The target is fluoroacetyl-CoA thioesterase.

Target sequence: MSVFATPALVGLMEKAALSSVEPLLEQGTTTVGTRVDVKHLAATPVGMTVVATSRLVEVDGKRLVFEVEARDNVDLVGMGIHERFIVKTESFIRRVEDKLPKN

Starting nanobody, numbered sequentially along the chain: QVQLQESGGGLVQPGGSLRLSCAASGRISSTDLMSWFRQAPGKEREFVAVALGGGGKPFYADSVQGRFTVSRDDAKNTVYLQMNSLKPEDTAVYYCAIFSGWIGDGDSPYWGQGTQVTVSA

The predicted pose of the binder on its target:
Amino acid sequence: MSVFATPALVGLMEKAALSSVEPLLEQGTTTVGTRVDVKHLAATPVGMTVVATSRLVEVDGKRLVFEVEARDNVDLVGMGIHERFIVKTESFIRRVEDKLPKN
Amino acid sequence: QVQLQESGGGLVQPGGSLRLSCAASGRISSTDLMSWFRQAPGKEREFVAVALGGGGKPFYADSVQGRFTVSRDDAKNTVYLQMNSLKPEDTAVYYCAIFSGWIGDGDSPYWGQGTQVTVSA
Repeated sequence: MSVFATPALVGLMEKAALSSVEPLLEQGTTTVGTRVDVKHLAATPVGMTVVATSRLVEVDGKRLVFEVEARDNVDLVGMGIHERFIVKTESFIRRVEDKLPKN
Repeated sequence: QVQLQESGGGLVQPGGSLRLSCAASGRISSTDLMSWFRQAPGKEREFVAVALGGGGKPFYADSVQGRFTVSRDDAKNTVYLQMNSLKPEDTAVYYCAIFSGWIGDGDSPYWGQGTQVTVSA
């Protein structure tokens, strides 16, 4: 039986945190993930819905700290801490693109 | 269900002060985010301030940092916005918004109906 993988759990929790804070950001900014410290507590069969939620618990300058959880309709599937950092979108993208070879 | 009612808006001269209140009815958790947004004519609604649950430090938009103070009284289910050193640019409808403390992708906050703040000589 295929089960919901831990990397997918982490991705779902990160998406919840990113989405939850987006309304609180100024135009031209976004957040990038900087730390994940989560536990995968229960198995979920592929095809069953898993819902992730987050709670913003600390803001320290540009650093944001979230509690994150995920549940299927039976169990608490995952929980932990996630950190994100506020960046200027254009500047961040340019710095990343500078790693690519030029044509 | 949660219903929100803002109050305290009005007309004020530049440099003046106003205090907004938003009372919530219904079930509110001390871990919910209690926040303020504003919308000026012809502009998108923008974030102003949020009081975090659990006693966390408030978070402000850069444009109001140092002039506005958000606070909450969990016993009264009320969030306040103290607005000092008001500028004509602060003229907008101010909305209270309550976000669930635990927010999933696609969740929406509860919104108030808004209160007008006008800063004019």

All structures and outcomes here are computed predictions, with no experimental confirmation.

## Mutant 1

Does G56S+G101L+W102F push the binder's predicted affinity up or down?

Result: Down, sharply. In the parent sequence, Trp102 of the binder's CDR3 loop lies across two target strands, Thr53 to Arg55 and Glu67 to Glu69. Gly101 grazes the first, while Gly56 in CDR2 has no steady partner. The mutant cannot be placed confidently on the target. A smaller ring or crowding at 101 could be responsible.

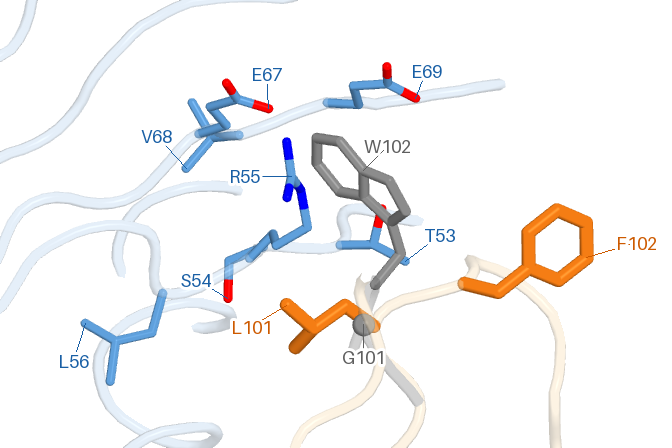
W102F and G101L overlaid on the parent pose, with old side chains in gray, new ones in orange and target residues, including Arg55 and Glu67, in blue. In every panel, a dashed line is a polar contact in that particular model; the text follows the consensus of the predictions, so the two can differ.

## Mutant 2

Would T31S be worth keeping for binding purposes?

Result: Not especially; predicted binding barely changes. This CDR1 position rests against the target's Arg55 as either threonine or serine, so the extra methyl group appears dispensable. Thr31 stays.

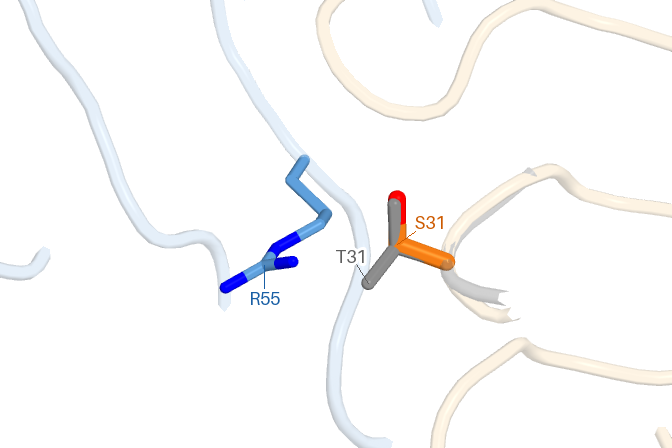
T31S beside the target's Arg55.

## Mutant 3

Say we engineer F99L into the binder. Gain, loss, or no real change in predicted binding?

Result: Loss. Phe99 in CDR3 sits against the target's Pro23, and with leucine the binding position becomes uncertain. Aromatic faces pair well with proline rings, which may be why another hydrophobic residue falls short.

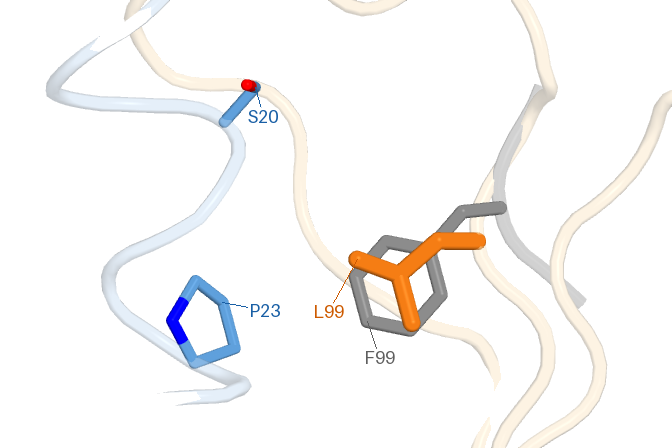
F99L with the target's Ser20 and Pro23.

## Mutant 4

Does F99V+W102Y+I103S retain less predicted affinity than the parent sequence?

Result: Yes, far less. All three CDR3 side chains shrink, including Ile103, which touches the target's Ser20 and forms a backbone hydrogen bond with its Ser54. No reliable pose emerges. Lost nonpolar surface is a plausible cause, though no one substitution can be blamed.

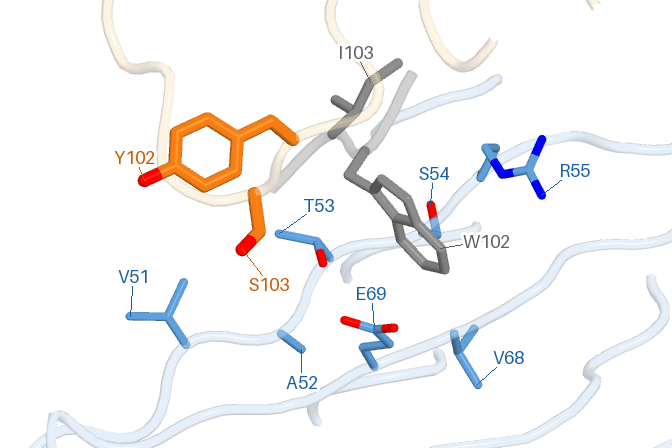
W102Y and I103S overlaid on the parent pose, near target residues Val51 to Arg55, Val68 and Glu69.

## Mutant 5

Which way would you expect G104L to move affinity?

Result: Down, by a large predicted margin. Gly104 in CDR3 only brushes the target's Ala52 and Thr53, yet leucine leaves the complex poorly defined. In this version of the loop, glycine may provide clearance or a backbone shape that leucine cannot.

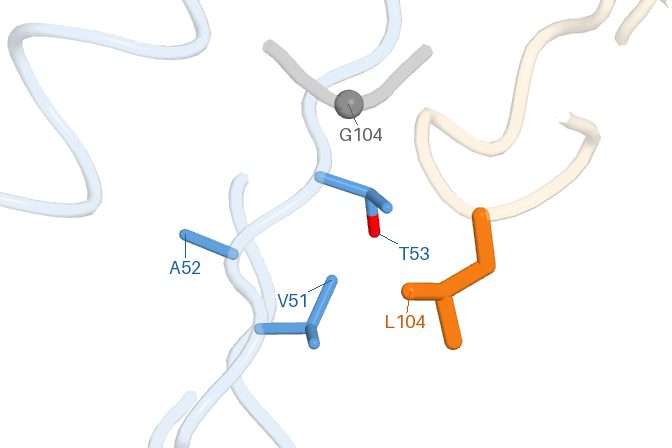
G104L overlaid on the parent pose, beside the target's Val51, Ala52 and Thr53.

## Mutant 6

If F59V were adopted, would it earn its place?

Result: No, predicted binding declines steeply. Phe59 in CDR2 covers a hydrophobic patch formed by the target's Leu24, Val59 and Ile86. The mutant has no dependable placement, perhaps because short, branched valine cannot reach across that patch.

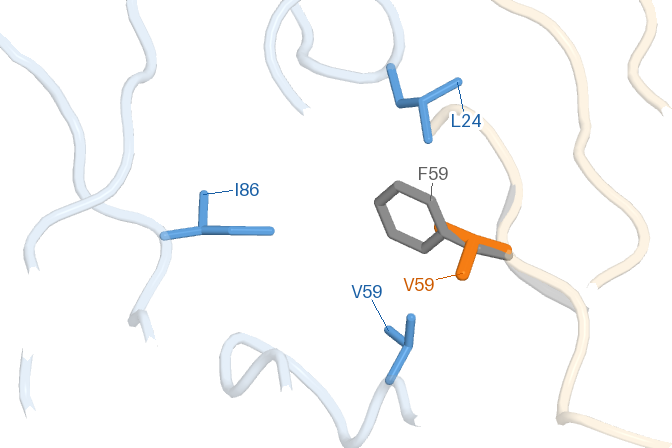
F59V overlaid on the parent pose, with the target's Leu24, Val59 and Ile86.

## Mutant 7

Suppose we build I103L+G104S+G106P. Is the prediction a gain, a loss, or no real change?

Result: A large loss. The substitutions reshape the side chain facing the target's Ser20 and remove two CDR3 glycines with little or no target contact. How the mutant would dock is unclear. Serine and especially proline restrict the backbone, so the loop may struggle to align with the target's Ser54.

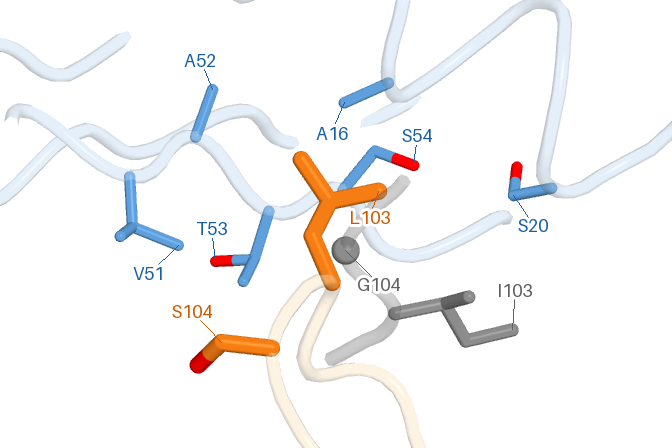
I103L and G104S overlaid on the parent pose, near the target's Ala16, Ser20 and Val51 to Ser54.

## Mutant 8

Does W102S hold less modelled affinity than the parent sequence?

Result: Yes, much less. Serine has little surface to offer the two target strands that tryptophan spans, and no convincing complex forms. This single substitution points to the broad indole ring as an anchor of the interface.

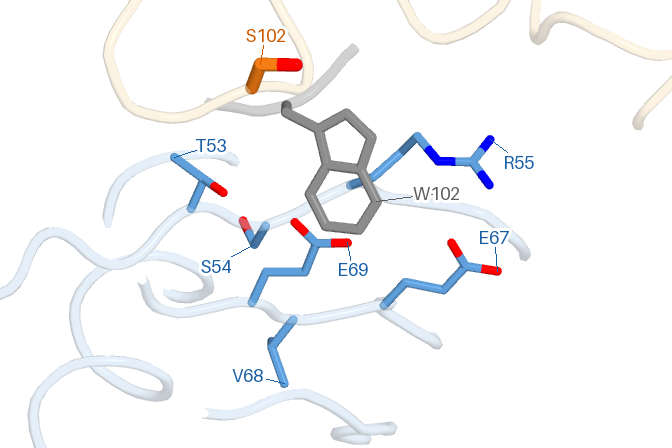
W102S overlaid on the parent pose, against the target's Thr53 to Arg55 and Glu67 to Glu69.

## Mutant 9

What is your guess for I103T: predicted affinity up or down?

Result: Neither direction, it seems. Threonine keeps both the contact with the target's Ser20 and the backbone bond to its Ser54, possibly helped by branching like isoleucine's. Elsewhere, the binder's Phe59 loses touch with the target's Leu24, with no evident net cost. The parent keeps Ile103.

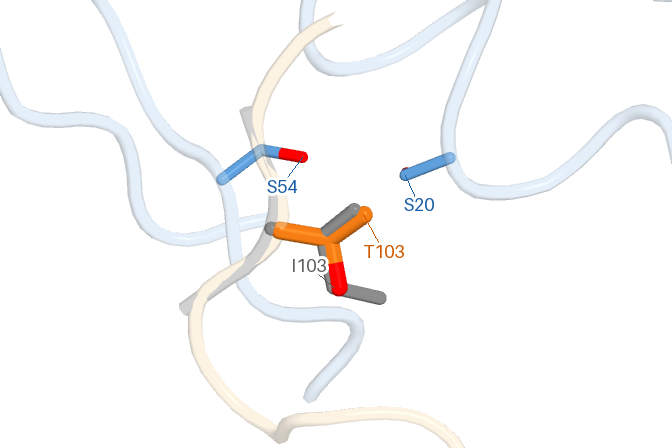
I103T with the target's Ser20 and Ser54.

## Mutant 10

Is D105N a substitution worth keeping?

Result: Not especially; computed binding hardly moves. Asp105 in CDR3 forms a salt bridge with Lys15 and a hydrogen bond with Ser19, both on a target helix. Neutral asparagine gives these up and merely skims the target's Ala52. Those polar links seem to add little, perhaps because water competes for them. The parent is unchanged.

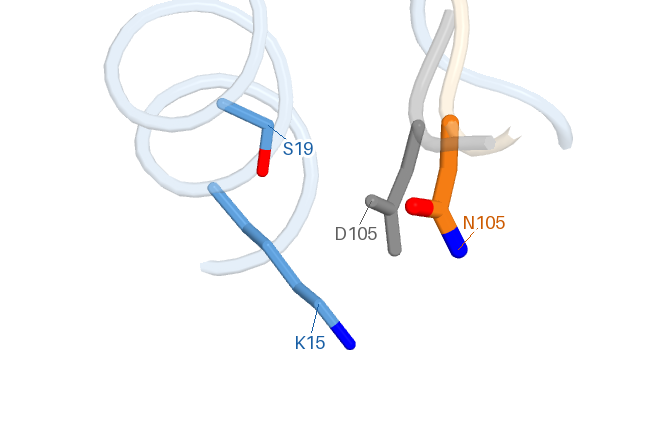
D105N near the target's Lys15 and Ser19.

## Mutant 11

Say we introduce F59Y+G101M+I103F. Gain, loss, or no real change?

Result: A heavy predicted loss. The mutant adds a hydroxyl at the target's hydrophobic patch, a long side chain near its Ser54 and Arg55, and a ring by its Ser20. Crowding at binder position 101 is one possibility, but without a trustworthy pose the contacts cannot settle the cause.

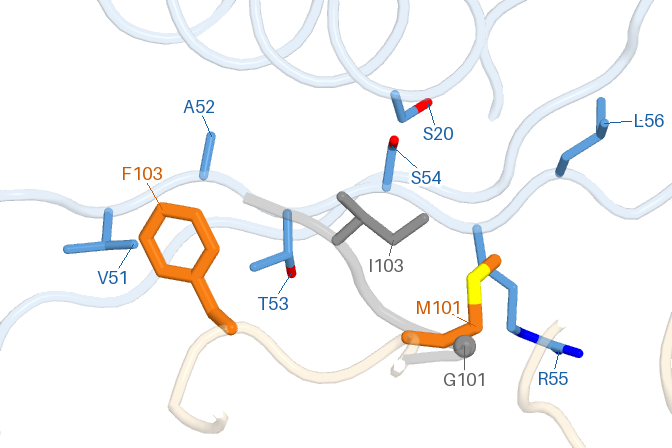
I103F and G101M overlaid on the parent pose, near the target's Ser20 and Val51 to Leu56.

## Mutant 12

Does F59M retain less predicted affinity than the parent sequence?

Result: No, it holds more. Methionine keeps the contacts with the target's Leu24 and Val59 and gives up Ile86, while the binder's Leu52 now also reaches Val59. A long, flexible hydrophobic chain may let CDR2 settle better than a rigid ring does, with the reach that valine lacks. F59M joins the parent sequence.

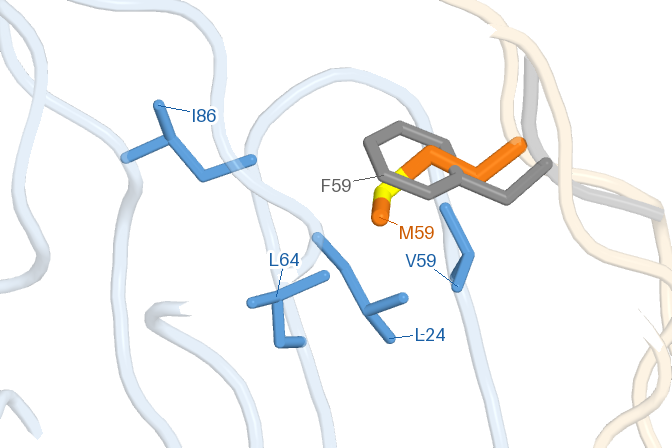
F59M among the target's Leu24, Val59, Leu64 and Ile86.

## Mutant 13

Would you say G101Y raises or lowers predicted affinity?

Result: It lowers it greatly. The binder's Gly101 lies just within reach of the target's Ser54, Arg55 and Leu56, and with tyrosine there the docking becomes unreliable. The loop probably passes too close to this strand to house a large side chain comfortably.

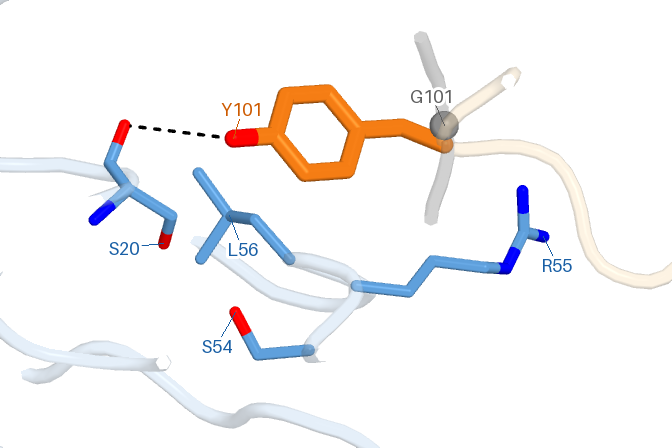
G101Y with the target's Ser20 and Ser54 to Leu56.

## Mutant 14

If T31V+W102H+G104I were adopted, would binding benefit?

Result: No, predicted binding falls a long way. Valine removes a hydroxyl beside the target's Arg55, histidine shrinks the anchoring ring, and isoleucine adds bulk near the target's Ala52 and Thr53. No clear binding mode remains. Mutants 5 and 8 make positions 104 and 102 the likelier suspects.

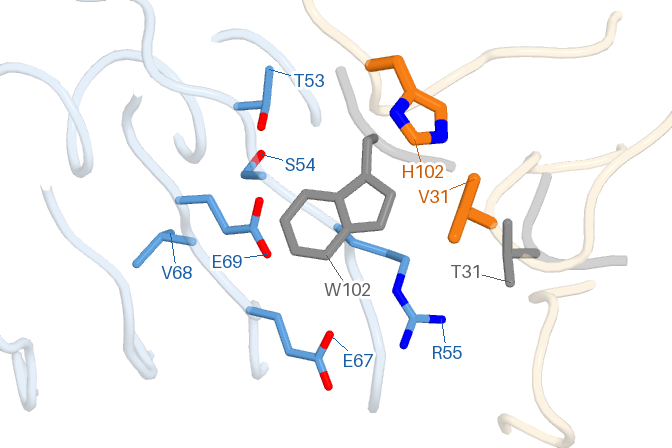
W102H and T31V overlaid on the parent pose, by the target's Thr53 to Arg55 and Glu67 to Glu69.

## Mutant 15

Suppose I103Y goes into the binder. Gain, loss, or no real change in modelled binding?

Result: Gain. Tyrosine preserves the backbone bond to the target's Ser54 and extends the helix contact from Ser20 alone to Ala16, Ser19 and Ser20. These small target residues seem to leave room for a flat ring with a polar tip. I103Y is carried forward.

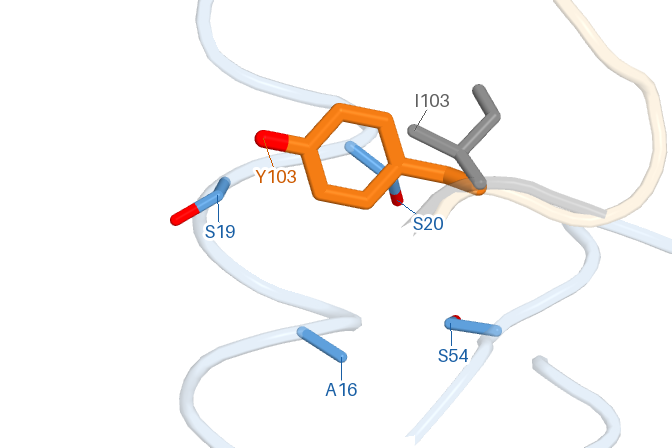
I103Y with the target's Ala16, Ser19, Ser20 and Ser54.

## Mutant 16

Does S100G+G104K+D105I keep less predicted affinity than the parent sequence?

Result: No, it has more. In the current parent, Asp105 only grazes the target's Ala52, whereas Ile105 lies against the helix at Lys15 and Ala16. Lys104 reaches the target's Val51, and position 100 has no steady contact before or after.

Added nonpolar packing may explain the gain, since lysine on either chain offers a long hydrocarbon stem. Position 104 evidently can take a side chain despite mutant 5, whether because lysine fits differently or because its neighbours have changed. The credit cannot be divided, and all three substitutions enter the parent.

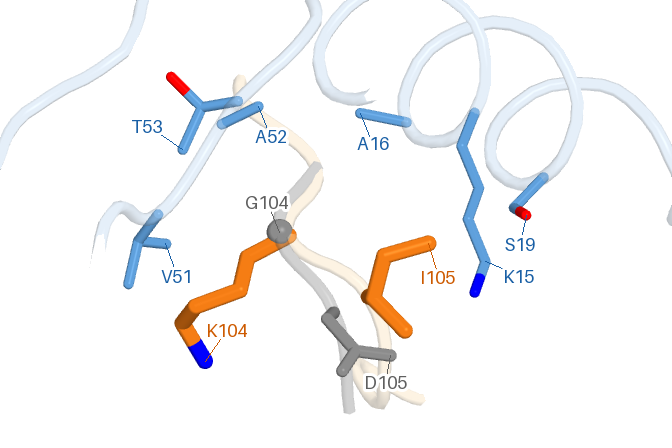
D105I and G104K near the target's Lys15, Ala16, Ser19 and Val51 to Thr53.

## Mutant 17

Do you expect Y103N to send affinity up or down?

Result: Down, the prediction says. Asparagine holds on to the target's Ser20 and the Ser54 backbone bond but misses Ala16 and Ser19. The binder's Ile105 also loses Ala16. This supports the idea that tyrosine helps by covering more of the helix.

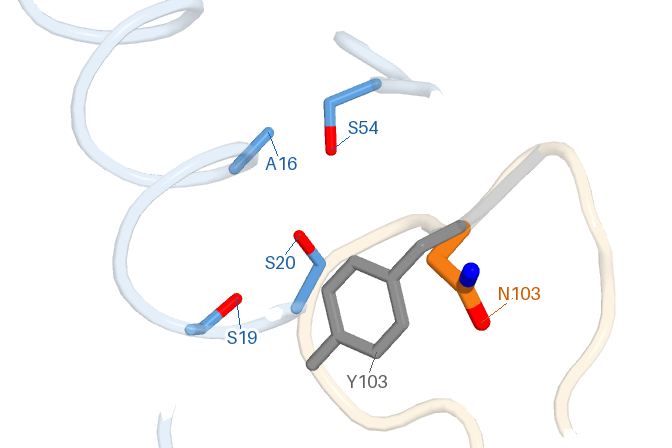
Y103N with the target's Ala16, Ser19, Ser20 and Ser54.

## Mutant 18

Would P58G+G101L+I105L be worth adopting?

Result: No, predicted binding declines severely. Gly58 in CDR2 loses proline's light touch on the target's Val59, and Leu105 keeps the target's Lys15 but drops Ala16. New contacts do appear, from Leu101 to the target's Arg55 and from Leu52 to its Val57, so extra contacts alone are no guarantee. Strain at 101 or a looser CDR2 could outweigh them.

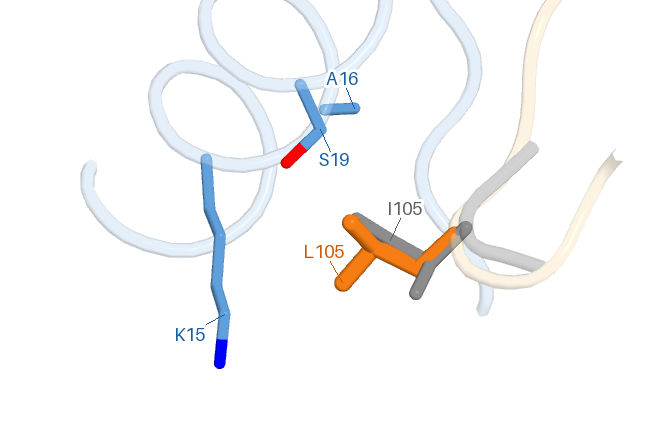
I105L beside the target's Lys15, Ala16 and Ser19.

## What this target wants

The best design is mutant 16, which carries F59M+S100G+I103Y+G104K+D105I and is predicted to bind far better than the starting nanobody.

Final sequence: QVQLQESGGGLVQPGGSLRLSCAASGRISSTDLMSWFRQAPGKEREFVAVALGGGGKPMYADSVQGRFTVSRDDAKNTVYLQMNSLKPEDTAVYYCAIFGGWYKIGDSPYWGQGTQVTVSA

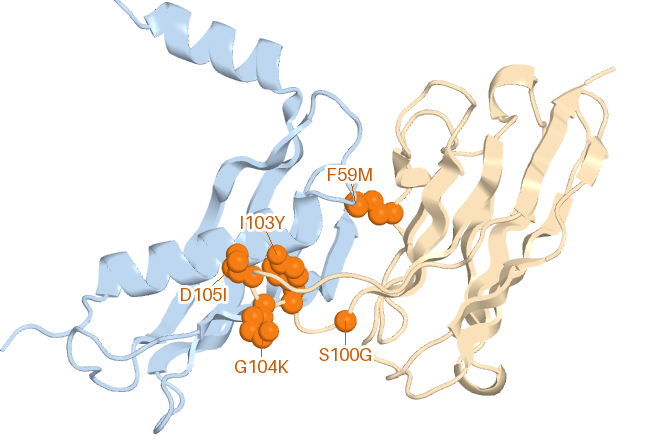
The final complex, with the target in pale blue, the binder in pale orange and side chains that differ from the start as orange spheres.

The predictions favor a CDR3 that covers both the target's strands and the adjacent helix. That means tryptophan at 102 across the strands, and tyrosine at 103 against the helix with its backbone bonded to the target's Ser54. Gly100, Lys104 and Ile105 are favored as a set, while a salt bridge from position 105 appears unnecessary.

A second, hydrophobic area centres on the target's Pro23, Leu24 and Val59. Here the predictions prefer an aromatic ring at binder position 99 and flexible methionine at 59. The binder's Leu52 and framework residues Phe37 and Phe47 add packing, and its Asp62 meets the target's Glu26 and Lys62, though none of these four is varied.

The predictions argue against shrinking Trp102, Phe99 or Tyr103, and against a short side chain at 59. Gly101 is best left alone, since every mutant with bulk there fares far worse. Position 104 calls for care, as its only favorable replacement comes with changes to the surrounding loop.